The target was a thioredoxin domain-containing protein from a candidate division NC10 bacterium.

Target sequence: MARLGVYTRATLIGLLLLAGAGAAGAADAPRAIIDPGRTRGPANAPVTILEWSDFQCPFCREAQPVLGRLLAEFPGKVRLVFKDFPLRSHEMAVPAALAARCAGAQGRFWEYHDMLFLAQPAFERDALTAYARRLGLDTARFDDCLDRAVPRDDVAADQREGREAGVRATPTFFVNGRKIEGVVPIEEFRDAIRSALREAGAAPAR

Starting minibinder sequence: MEKVLNRKELKELMKEEFQIAPGGELAKKLIKFMEKKKVTRKKAIKFLKYFFKHPSPNFDFDNFEFDFDD

Here is the predicted structure of the unmutated complex.
């Protein structure tokens, strides 16, 4: 049927031409769900970095300049996908995640995301609305989204996806399926990206 | 029972108890502070609950005093 790889019944065994051999077959890296609204970098970049993150986590804040530098160093080659993984001990992580997605509904996810990490941990309701106002969002619409917790199920779905992929701590990254826990020295990210680029260059075009 | 934790054990504690994967300059400072204070598991958890509740990018580890015994 689908000759997705040497063997696979499509994805039934996960042993694919996906070439990166480990792409579909990596035990801890299921096929990711990509939301364009929470992606920065080229939509068709050969390397995808998934970031499982919590806005109240100070080490997730530490990751942001590292990720920004990586995107700049590999222009056209890397996209960054943000995935919510709010920790239970972080009482404001879910409110912050909801707020960022509510800003995303108005096209300002990444700007709001950056404000949240800069302002960490100031996530009281009045502060969340003030950040939306500062970005020029329709604050009545933003507040209604937040009051109704419109993106609640989407945040929970990200968290479940993370658990199923083996995420146990924030931040956790996957560089084309290669798992990286925490903000390791930037050269480790560079090595993972370079390896992923080599593997992507060896695979048949899809 | 009252084992003083080393660097590796402190990192593992943060993952196990707080679901946090420490890294970067903040992690270096945080772990060095706890190593200097020779914290046991219970004392480390007490401090980390405080620290993660009110994180500050400008936290002054050199002049900070914490009552590990309470």
């Amino acid at each position: 049927m689908a000759r997705l790889g040497v063997y696979t019944r499509a994805t039934l065994i996960g042993l694919l031409l996906l070439a990166g051999a480990g792409a579909a077959g990596a035990a801890d890296a299921p096929r990711a769900i990509i939301d364009p609204g929470r992606t920065r970098g080229p939509a068709n970049a050969p390397v995808t970095i998934l970031e499982w993150s919590d806005f109240q986590c100070p080490f997730c804040r530490e990751a942001q300049p590292v990720l920004g530098r990586l995107l700049a160093e590999f222009p056209g080659k890397v996209r960054l996908v943000f995935k919510d993984f709010p920790l239970r001990s972080h009482e404001m992580a879910v409110p912050a995640a909801l707020a960022a997605r509510c800003a995303g509904a108005q096209g300002r996810f990444w700007e709001y995301h950056d404000m949240l990490f800069l302002a960490q941990p100031a996530f009281e309701r009045d502060a969340l609305t003030a950040y939306a106002r500062r970005l020029g969002l329709d604050t009545a619409r933003f507040d209604d989204c937040l009051d109704r917790a419109v993106p609640r199920d989407d945040v929970a779905a990200d968290q479940r996806e993370g658990r199923e992929a083996g995420v146990r701590a924030t931040p956790t990254f996957f560089v084309n399926g290669r798992k990286i826990e925490g903000v390791v020295p930037i050269e480790e990210f560079r090595d993972a990206i370079r390896s992923a680029l080599r593997e992507a260059g060896a695979a048949p075009a899809r | 029972m009252e084992k003083v934790l080393n660097r590796k054990e402190l990192k593992e504690l943060m993952k196990e108890e707080f679901q946090i994967a420490p890294g970067g300059e903040l992690a270096k400072k945080l772990i060095k502070f706890m190593e200097k204070k020779k914290v046991t598991r219970k004392k480390a958890i007490k401090f980390l609950k405080y620290f993660f509740k009110h994180p500050s990018p400008n936290f002054d580890f050199d002049n900070f005093e914490f009552d590990f015994d309470d």

All structures and outcomes here were computed predictions, not laboratory measurements.

The first mutation, K15Y, replaced a lysine in the binder's helix 1 that formed a salt bridge with target E181. The mutant's predicted binding was stronger than that of the starting design, and it became the incumbent, the design on which further mutants were built. Tyrosine hydrogen-bonded to E181 and packed against it and target R168 and A169. Its ring probably added useful surface while its hydroxyl preserved a polar link.

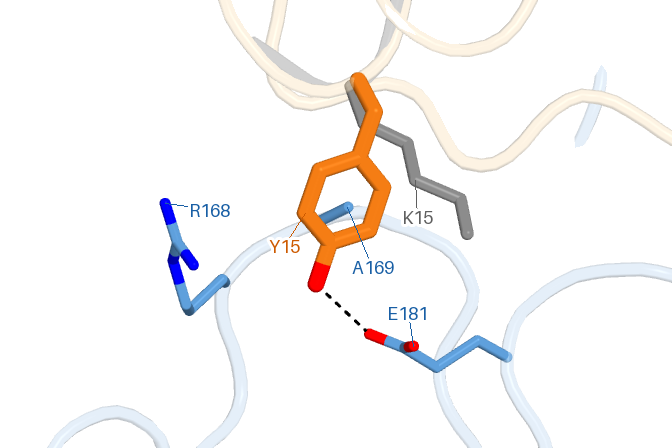
K15Y beside target R168, A169 and E181, with the old side chain gray, the new one orange and target residues blue. These views use one predicted model apiece and draw its polar contacts as dashes; only those that persist from model to model count as bonds in the text.

Q19M and A27I were made together. Binder Q19, in a loop, lay against target L87 and shared a backbone hydrogen bond with T170, while A27, in helix 2, touched target F59. The pair appeared highly detrimental to predicted binding and was discarded. Both positions kept their contacts and methionine also reached target F85, but binder I20 lost L87 and P22 lost F59. Either mutation might have displaced the loop.

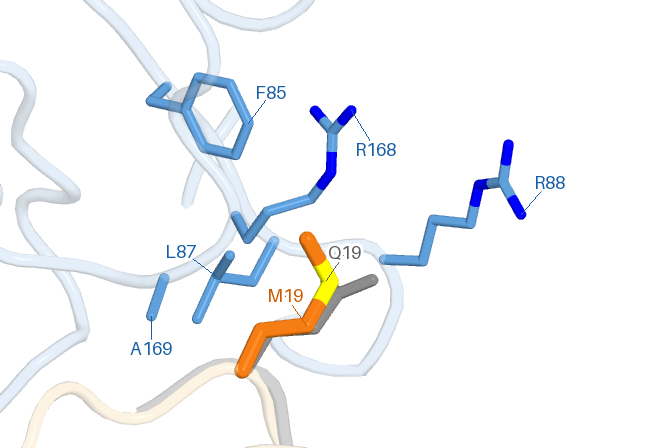
Q19M beside target F85, L87, R88, R168 and A169.

I20V shortened a loop residue touching target C57, F59 and L87, and F52M replaced a helix 3 ring resting on target P58 and F59. With both applied, binding was predicted to strengthen, giving a new incumbent. V20 kept only F59, while M52 kept both partners. Binder Q19 gained a hydrogen bond to the backbone of target R168, and binder E25 replaced G24 as the backbone partner of target V183. Smaller side chains may have let the binder reseat, though neither mutation could be credited alone.

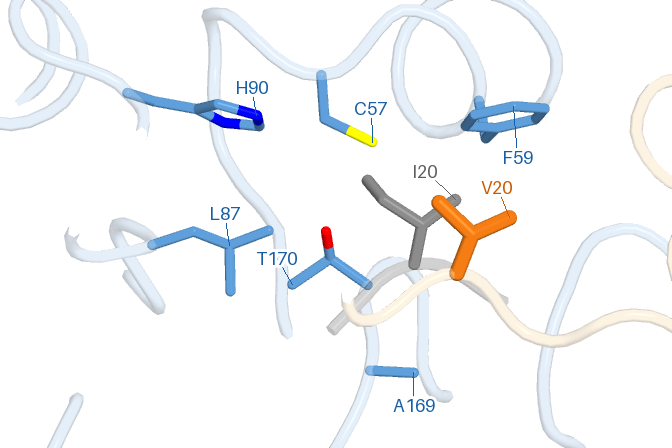
I20V beside target C57, F59, L87, H90, A169 and T170.

F64L altered a binder loop residue with no lasting target contact. The mutant was expected to roughly equal the incumbent in binding and was not retained. Leucine also stayed clear of the target, which probably explained the indifference, although binder F51 gained contact with target F59.

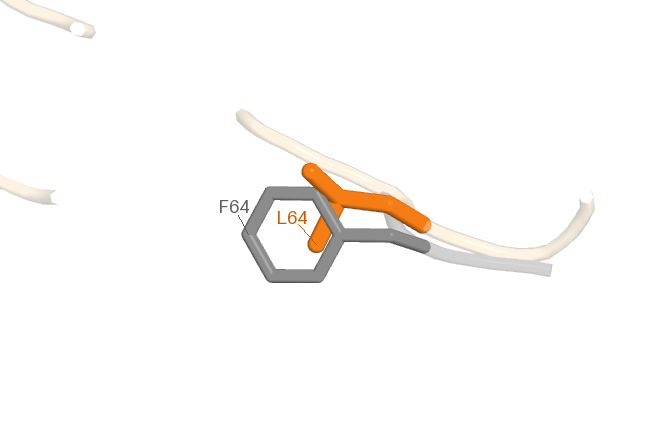
F64L, with no target residue near enough to be drawn.

E25R and L26M changed neighbors in helix 2. Binder E25 made its backbone bond with target V183 and lay against P185, while L26 packed on target F59 and E62. Predicted binding was weaker than the incumbent's, so both were dropped. R25 left its predecessor's partners for a backbone hydrogen bond to E62, and M26 lost F59. The helix had apparently shifted, through either mutation or both.

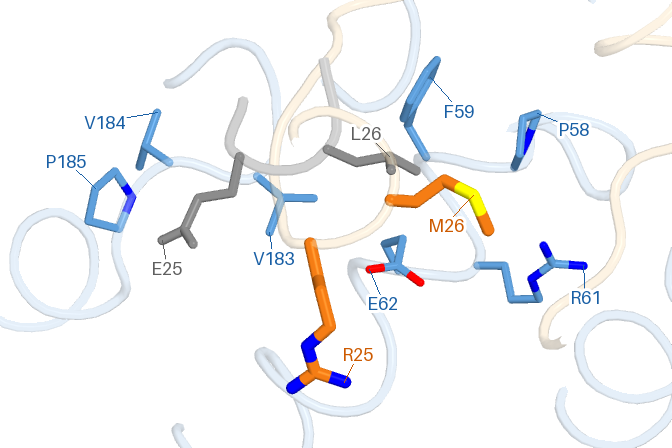
E25R and L26M beside target P58, F59, R61, E62, V183, V184 and P185.

Y15V removed the ring contacting target R168, A169 and E181, and K53H replaced a helix 3 lysine that grazed target P121. The combination appeared detrimental to modelled binding and was set aside. Valine only brushed R168 and A169, and histidine made only glancing contacts. Losing the tyrosine's reach was a plausible cause, though K53H may have contributed.

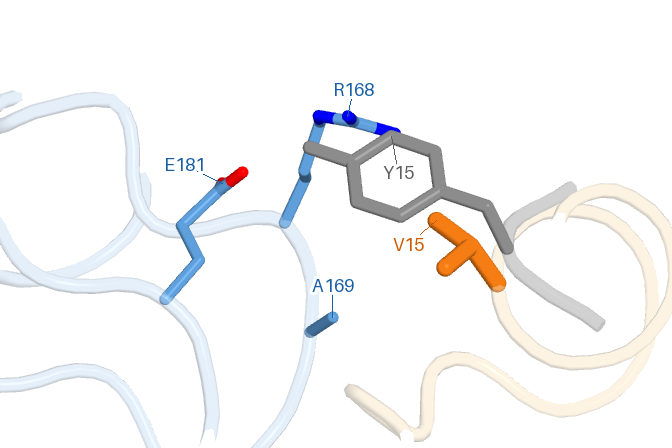
Y15V beside target R168, A169 and E181.

E25K reversed the charge of the binder residue beside target V183 and P185. Binding was predicted to weaken, and the incumbent stayed. Like arginine, lysine gave up both partners and bonded to target E62 through its backbone, while binder L30 lost target F59. Glutamate seemed to favor a better placement of helix 2.

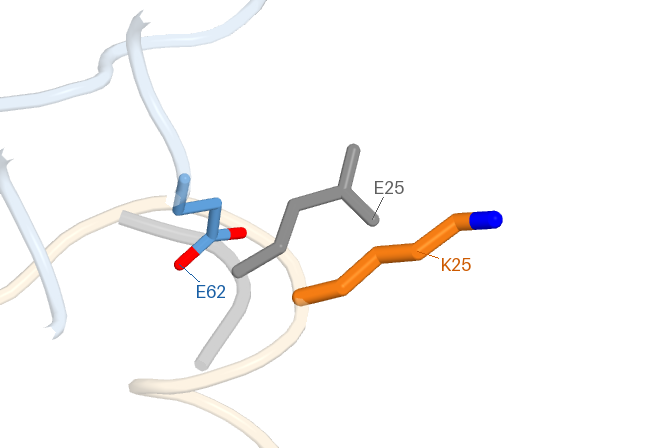
E25K beside target E62, with the old binder overlaid on the new pose.

A27V enlarged an alanine that now only skimmed target F59, and P57L replaced a binder loop proline resting on target R61. The mutant was expected to fall short of the incumbent in binding and was rejected. V27 packed on F59 and L57 reached both R61 and E62, but binder E25 lost target V183 and P185. The local gains may have cost a better fit elsewhere.

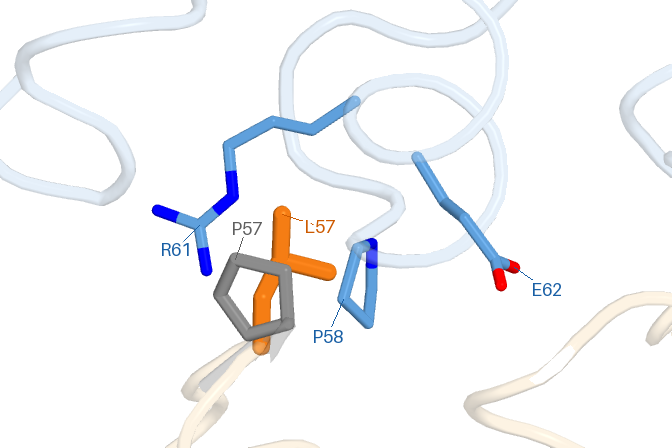
P57L beside target P58, R61 and E62.

E25D kept the negative charge but shortened the binder residue next to target V183 and P185. Its predicted binding was weaker than the incumbent's, and it was not adopted. Aspartate made the same switch to target E62 as the basic residues had. Charge alone therefore seemed insufficient, and glutamate's length probably mattered too.

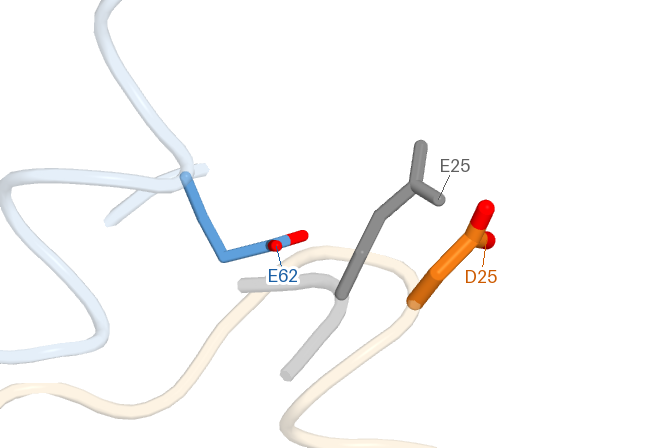
E25D beside target E62, with the old binder overlaid on the new pose.

L26S put a small polar residue in place of the binder leucine lying against target F59 and E62. It appeared severely detrimental to predicted binding and was discarded. Serine added a hydrogen bond to E62 but lost F59, as did binder M52. A polar bond at the surface, where water competes, probably could not repay the loss of hydrophobic packing.

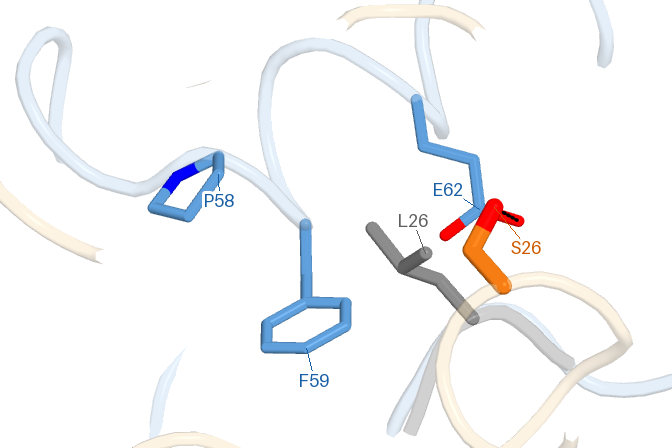
L26S beside target P58, F59 and E62.

F51R replaced a helix 3 phenylalanine that rested on target P58. Binding was predicted to weaken greatly, leaving the incumbent in place. Arginine found no stable partner, and binder E16 lost a salt bridge with target R168. A charged group was probably ill suited to the nonpolar patch around P58.

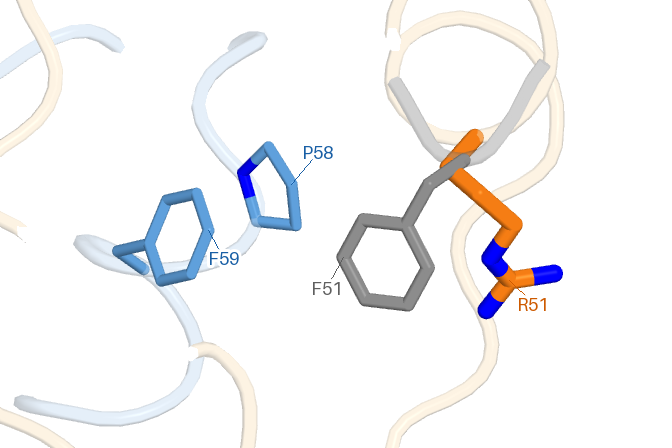
F51R beside target P58 and F59.

A27V was then made alone, at the binder alanine skimming target F59. The mutant was expected to bind less well than the incumbent and was dropped. Valine again packed on F59, while binder E25 lost target V183 and P185, and L26 lost packing with target E62. Extra bulk here seemed to push helix 2 out of position, consistent with both earlier enlargements.

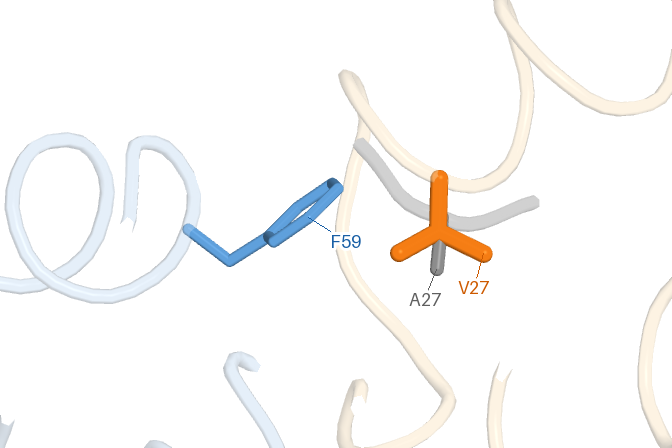
A27V beside target F59.

K28L replaced a helix 2 lysine in faint contact with target P185. Predicted binding was weaker than the incumbent's, so lysine remained. Leucine made no lasting contact, and binder E25 again lost target V183 and P185. Why so peripheral a residue mattered was not clear from its own contacts.

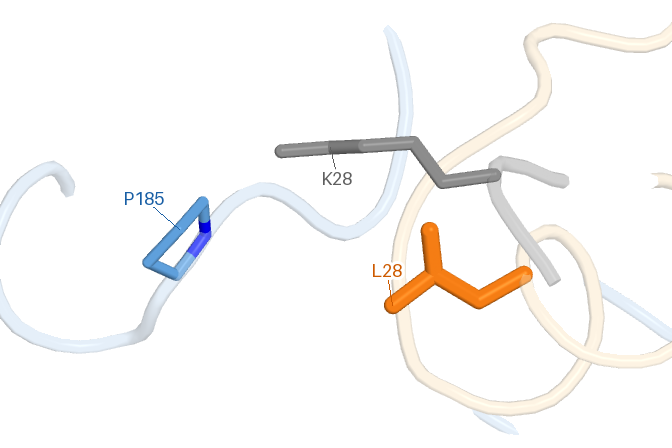
K28L beside target P185.

Y15D put a short acid in place of the binder tyrosine spanning target R168, A169 and E181. It appeared highly detrimental to modelled binding and was rejected. Aspartate formed a salt bridge with R168, but binder E16 lost its own, and the packing and the E181 bond vanished. One ion pair had seemingly been traded for another at the cost of the ring.

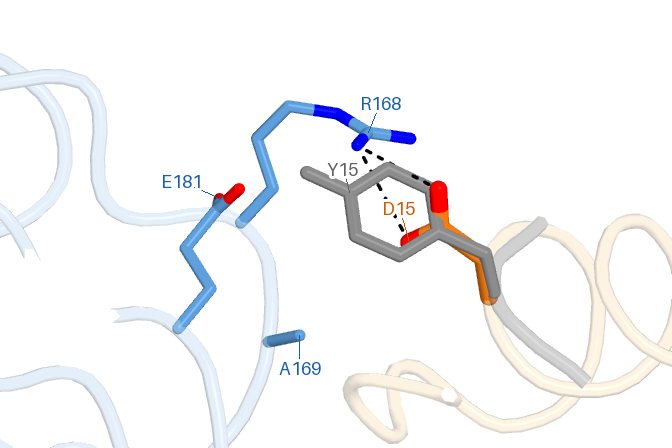
Y15D beside target R168, A169 and E181.

Q19I replaced the binder glutamine that touched target L87 and hydrogen-bonded to the backbones of R168 and T170. Binding was predicted to weaken sharply, and the incumbent stood. Isoleucine kept L87 and T170 but lost the R168 bond, and binder E16 lost its salt bridge. As methionine had also featured in a poor mutant, this position probably favored a polar side chain, though the contacts did not fully explain so large a drop.

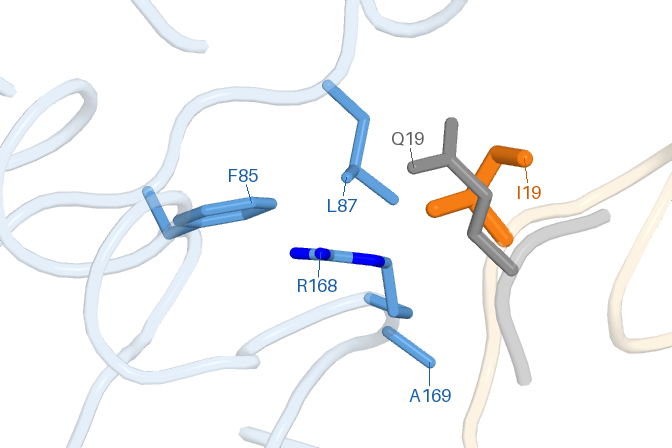
Q19I beside target F85, L87, R168 and A169.

P55G removed a binder loop proline that packed against target P58, Q120 and P121. The mutant was expected to surpass the incumbent in binding and replaced it. Glycine only grazed P58 and Q120, and binder Q19 lost its R168 bond. However, binder F51 gained target F59, M52 exchanged P58 for a backbone hydrogen bond to H90, and P57 reached E62. A more flexible loop may have let helix 3 settle against the target.

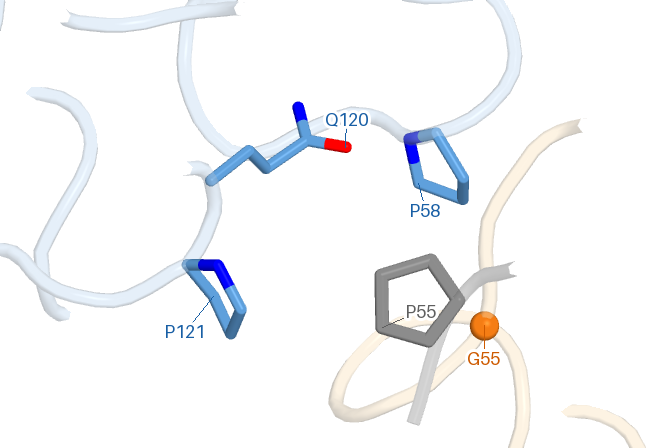
P55G beside target P58, Q120 and P121.

The best design carried K15Y, I20V, F52M and P55G. It was predicted to bind far better than the starting design, with a confidently modelled interface.

Final sequence: MEKVLNRKELKELMYEEFQVAPGGELAKKLIKFMEKKKVTRKKAIKFLKYFMKHGSPNFDFDNFEFDFDD

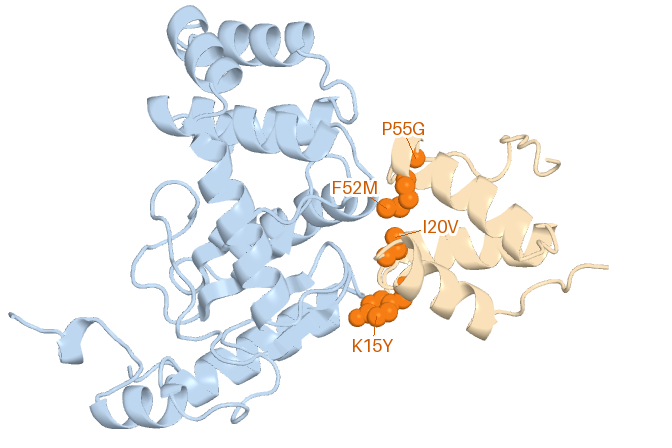
The final complex, with the target pale blue, the binder pale orange and the mutated side chains as orange spheres.

The predictions favored a hydrophobic cluster around target F59 and P58, supplied by binder V20, L26, L30, F51 and M52, with a small alanine at 27. They also favored tyrosine at binder position 15 against target R168, A169 and E181, glutamine at 19 by L87 and T170, and glutamate at 25 by V183 and P185. Lysine was preferred to leucine at 28, and glycine to proline at 55. They disfavored polar or charged replacements at 26 and 51, added bulk at 27, short side chains at 15, nonpolar ones at 19, and basic or shorter ones at 25. A new local contact was seldom worth disturbing the fit of its neighbors.